Swapping side chains on a minibinder for a GrpB family protein

The starting design is a 67-residue minibinder with four helices, modelled against a GrpB family protein from Aggregatilinea. The structures and outcomes described here all come from computer prediction, and real binding may differ.

Target sequence: MNERLEDRQVAEEPIIVVDYDPAWPLHFERERAQIAAALGELARTIDHIGSTAVPGLRAKPVIDILIGVDRLNRVDEFAARLASLGYVHRPHDDDDVRLFFRKGTPRSHHLHIVVYGGVEHVRHVRFRDILRADPGTARDYAALKDALAARFREQREAYVDGKADFVTGVLARAENEDRHE

Starting binder sequence: MNLDLFDEVYNNNKDGLKKMVKAYKEALEEGMTEEEFFELLRAMFKRYTGIPGVKEFFDKFMKLIKQ

The binder sits along the target helix that includes Ala23 to Ala33, and on the loops nearby. Its third helix lays Phe37, Leu40, Ala43 and Met44 over the target's Pro25, Leu26, Glu29 and Arg30. Its first two helices meet the target's Tyr20 to Ala23, while binder Phe6 and Ile51 rest against target Pro55. Salt bridges join binder Glu30 to target Arg30, and binder Arg47 to target Glu29.

Each trial makes one or more swaps in the template, meaning the best design so far, and is compared with it.

The first trial is Glu30Asp, at the position in the binder's second helix that pairs with target Arg30. Predicted binding is essentially unchanged, and the template stays as it is. Aspartate is a carbon shorter but still forms the salt bridge, which suggests that the pairing tolerates some difference in reach.

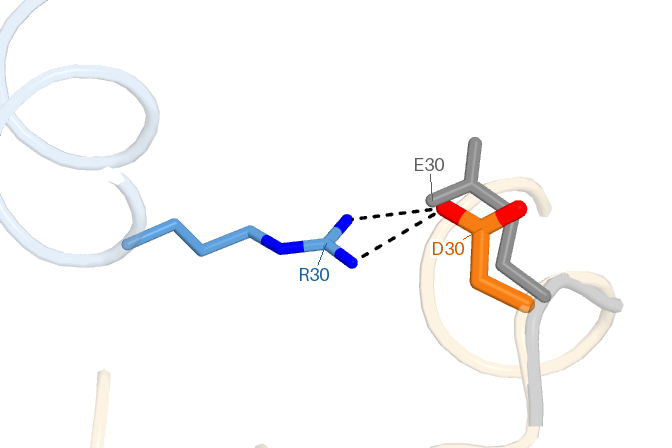
Glu30Asp beside target Arg30, with the old side chain in gray, the new one in orange and the target in blue. Each close-up shows one of several predicted models, with close polar atoms joined by dashes; the text goes by what most predictions agree on, which may be fewer bonds.

Next comes Leu5Ile/Tyr48Phe. Leu5, in the first helix, only grazes target Gly56. Tyr48, in the third, lies against target Pro25 and hydrogen bonds to target His48. The result is a predicted gain, and this design becomes the template. Both new side chains contact target Pro55, and Phe48, lacking the hydroxyl, gives up the bond to His48. Elsewhere, binder Tyr10 gains a hydrogen bond to the backbone of target Pro22 and stops leaning on Tyr20, while binder Phe6 leaves Pro55 and Leu40 leaves target Leu26. Nonpolar side chains plausibly suit the proline ring, but neither swap can be credited alone.

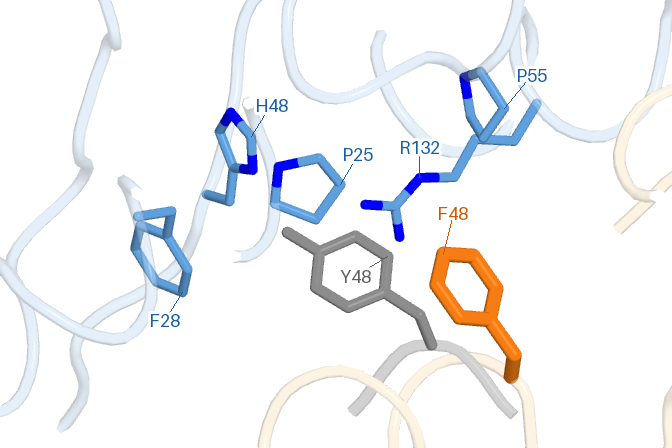
Tyr48Phe with target Pro25, Phe28, His48, Pro55 and Arg132.

Ala43Val enlarges a small residue on the third helix that rests against target Glu29. The variant ranks lower and is set aside. Valine touches the same glutamate and finds no new partner. Its branched side chain is less at home in a helix than alanine, which may be the cost.

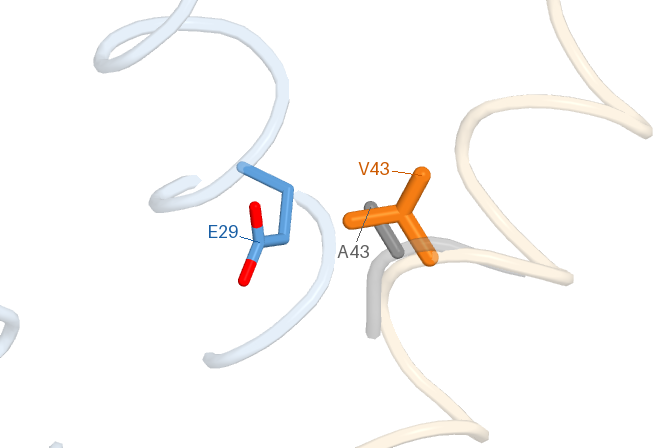
Ala43Val next to target Glu29.

One residue along, Met44Phe replaces a side chain that covers target Pro25 and Leu26. This is predicted to be strongly deleterious. Phenylalanine keeps Pro25 but loses Leu26. Binder Leu41 now touches that leucine, Asn2 loses target Pro135, and Arg47 moves from the vicinity of target Arg32 to that of Arg132, another like charge. A rigid ring probably cannot follow this surface the way flexible methionine does.

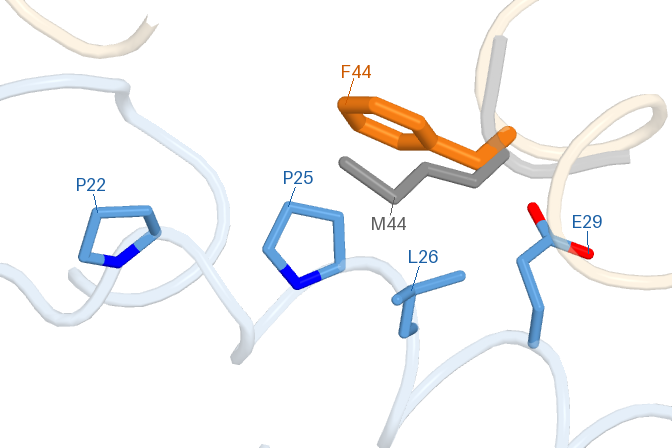
Met44Phe among target Pro22, Pro25, Leu26 and Glu29.

In Ala27Tyr/Leu40Glu, the binder's second-helix alanine barely reaches target Arg30, while the leucine lies across Glu29 and Arg30. Together the swaps give a predicted loss. Tyr27 reaches target Leu26 and Arg30 and hydrogen bonds to His27, but Glu40 keeps only Glu29. Putting one acid against another may outweigh what the tyrosine adds, although the two effects cannot be separated here.

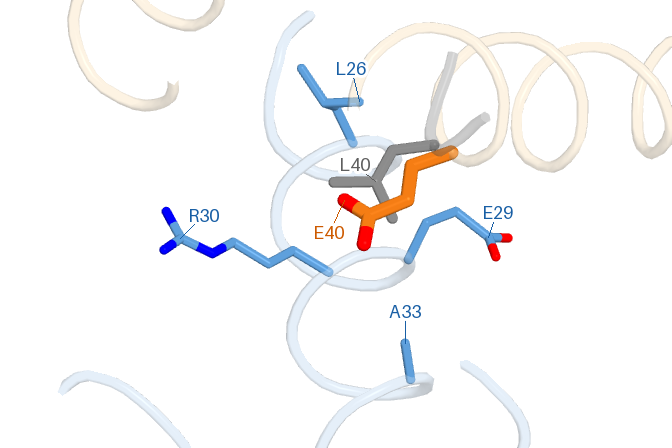
Leu40Glu with target Leu26, Glu29, Arg30 and Ala33.

Asp15Glu lengthens a second-helix residue that has no consistent contact with the target. Predicted binding is sharply reduced. Glu15 makes no lasting contact either. Binder Tyr10 loses its hydrogen bond to the Pro22 backbone, while Lys19, Leu40 and Phe57 pick up contacts with target Asp21, Leu26 and Pro22, respectively. The effect seems indirect, and the contacts do not explain its size.

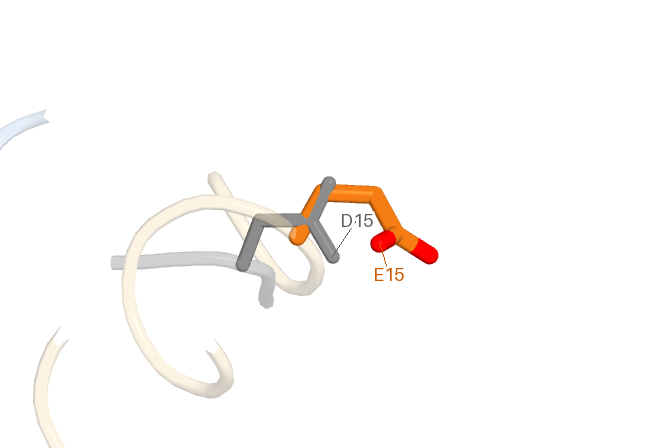
Asp15Glu, with no target residue close enough to be drawn.

Met32Tyr changes the loop between the binder's second and third helices, where methionine leans on target Arg30. This one ranks lower than the template. Tyrosine leans on the same arginine, so the contacts offer no clear reason, though the loop may accommodate a flexible chain more easily than a ring.

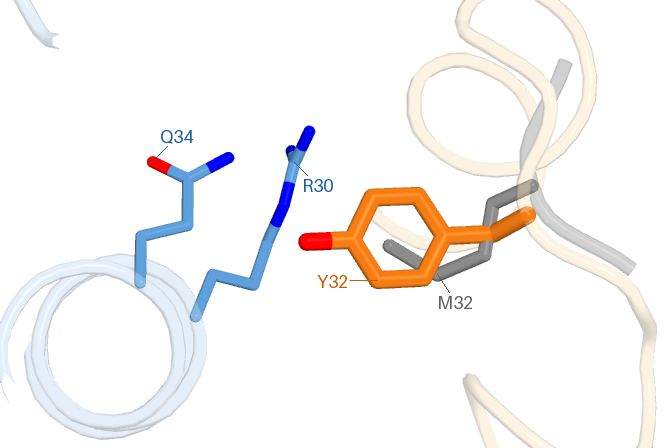
Met32Tyr near target Arg30 and Gln34.

Glu30Arg reverses the charge of the binder residue that forms a salt bridge with target Arg30. The outcome is a large predicted loss. The new arginine has no stable contact with the target, and the binder shifts its pose. Attraction has presumably turned into repulsion. Since aspartate was tolerated here, charge appears to matter more than length.

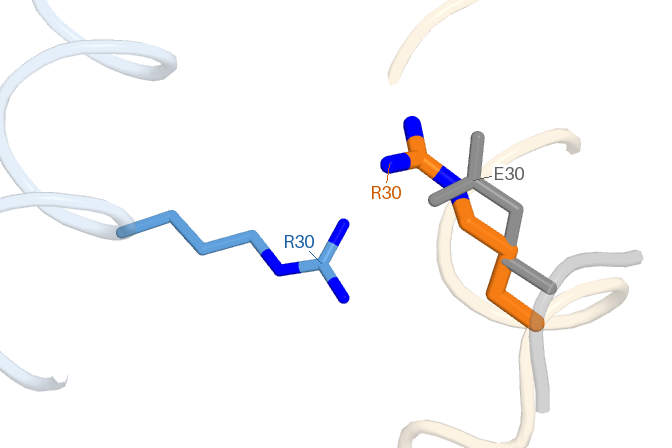
Glu30Arg and target Arg30.

Gly16Met adds a side chain in the second helix, where glycine just brushes target Pro22. The swap is predicted to be deleterious. Methionine does settle against Pro22, but binder Val9 loses that same proline and Asn2 loses target Pro135. The added bulk may be displacing an existing contact instead of filling empty space.

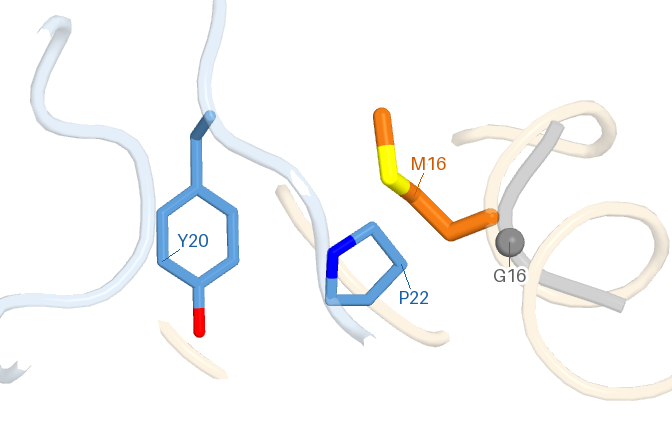
Gly16Met beside target Tyr20 and Pro22.

The next trial is Lys19Gly/Ala43Val. In the template, Lys19 reaches from the second helix to target Pro22, and Ala43 touches target Glu29. The pair ranks far lower. The variant cannot be placed on the target with confidence, so its contacts cannot be read. Ala43Val was already unfavorable alone, and glycine probably adds to the damage by removing a contact and loosening the helix.

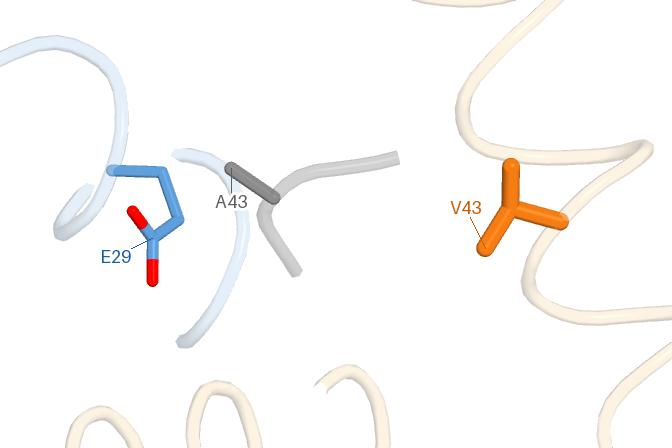
Ala43Val by target Glu29, with the variant laid onto the earlier design's pose.

Ile51Tyr falls in the loop after the binder's third helix. The isoleucine touched target Pro55 in the starting design but has no regular partner in the current template. Predicted binding is improved, and Tyr51 is carried forward. The tyrosine makes no steady target contact either, so the interface does not account for the gain. An effect on the binder's own loop is one possibility.

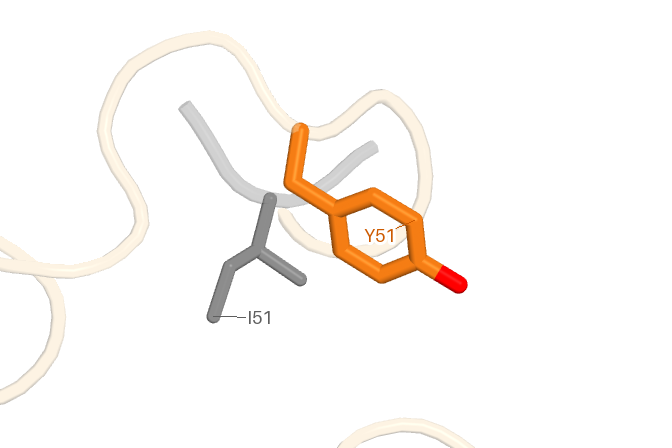
Ile51Tyr, with no target residue near enough to show.

Leu40Ile alters the shape of the third-helix side chain lying over target Glu29 and Arg30. It is predicted to be beneficial and joins the template. Isoleucine keeps both contacts and also reaches target Leu26. Branching closer to the backbone seems to fit the nonpolar surface formed by that leucine and the carbon stems of the two charged residues, a surface glutamate covered less fully.

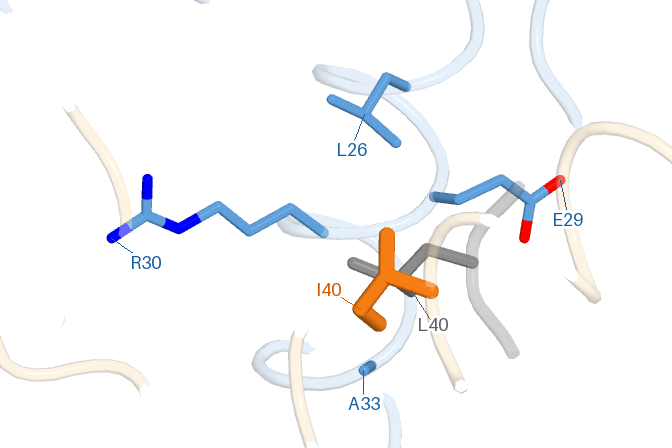
Leu40Ile against target Leu26, Glu29, Arg30 and Ala33.

Phe6Asn/Met44Thr combines a first-helix residue that no longer holds any target contact with the methionine over target Pro25 and Leu26. The predicted loss is large. Thr44 retains both partners, and Asn6 only skims target Pro55 and Pro135. Binder Ile5 slips from Pro55 to Gly56, Val9 loses target Pro22 and Asn2 loses Pro135, although Met20 gains Pro22 and Tyr51 gains Pro55. The first helix appears to be unsettled, but either swap could contribute.

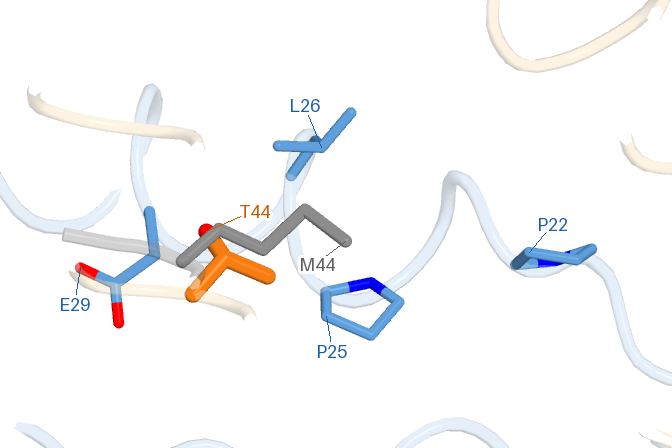
Met44Thr with target Pro22, Pro25, Leu26 and Glu29.

Phe6Asn/Met62Leu pairs the same first-helix swap with one in the fourth helix, where Met62 likewise has no dependable target contact. Predicted binding is greatly reduced. Leu62 stays clear of the target, and Asn6 lightly touches Pro55 and Pro135. Again Ile5 moves to Gly56 and Val9 leaves Pro22, and this time Tyr10 also loses its backbone hydrogen bond. New contacts from binder Ala27 to target Arg30 and from Tyr51 to Pro55 apparently do not compensate.

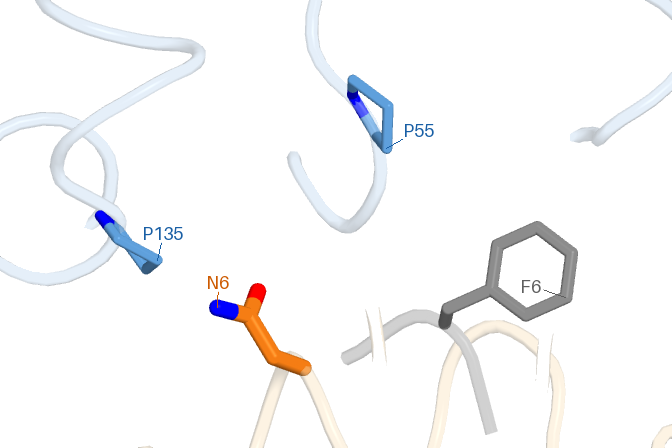
Phe6Asn near target Pro55 and Pro135, with the old binder laid onto the new pose.

Phe6Asn/Leu41Ala replaces that phenylalanine while trimming a third-helix leucine that touches target Leu26. This design ranks far below the template. Ala41 no longer reaches the target, and Asn6 grazes Pro55, Arg132 and Pro135. Binder Met20 and Phe48 gain target Pro22 and Arg132, respectively, but Ile5, Val9 and Tyr10 suffer the same losses as in the previous trial. The recurring pattern suggests that Phe6 helps position the first helix, although Phe6Asn is never tested alone.

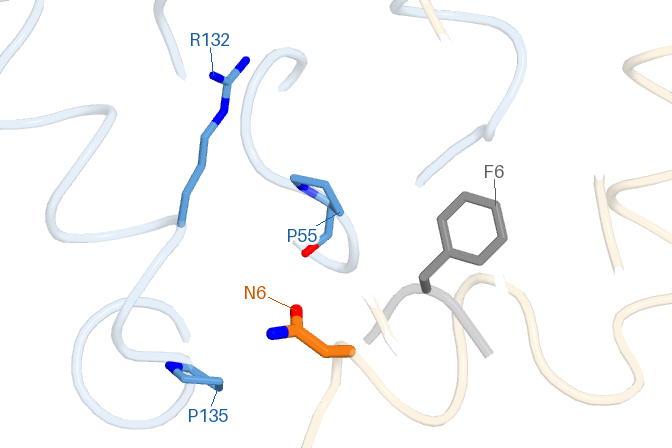
Phe6Asn near target Pro55, Arg132 and Pro135, with the old binder laid onto the new pose.

The best design overall carries Leu5Ile/Leu40Ile/Tyr48Phe/Ile51Tyr. It ranks far higher than the starting design, and its interface is predicted with confidence.

Final binder sequence: MNLDIFDEVYNNNKDGLKKMVKAYKEALEEGMTEEEFFEILRAMFKRFTGYPGVKEFFDKFMKLIKQ

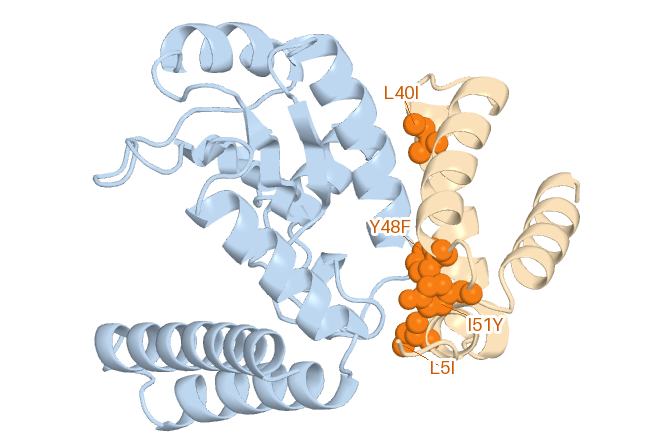
The final complex, with the target in pale blue, the binder in pale orange and the side chains that differ from the start as orange spheres.

The predictions favor a binder that covers the target's Pro25, Leu26 and the stems of Glu29 and Arg30 with well-fitted nonpolar side chains. Here that means isoleucine at binder position 40, flexible methionine at 44 and small alanine at 43, alongside Phe37 and Leu41. Position 30 needs an acid, either glutamate or aspartate, facing target Arg30, with Met32 beside it, while Arg47 pairs with target Glu29. Ile5 and Phe48, favored as a pair, cover target Pro55, and Val9, Tyr10 and Lys19 gather around target Pro22, with Tyr10 bonding to its backbone.

The models disfavor a positive charge at binder position 30, rings at 32 and 44, and extra bulk at 16 and 43. Glutamate at 40, glycine at 19 and asparagine at 6 are also suspect, though each appears only in combination. Residues without a steady target contact matter too: the predictions favor tyrosine at 51 and keeping aspartate at 15, and they suggest leaving Phe6 in place.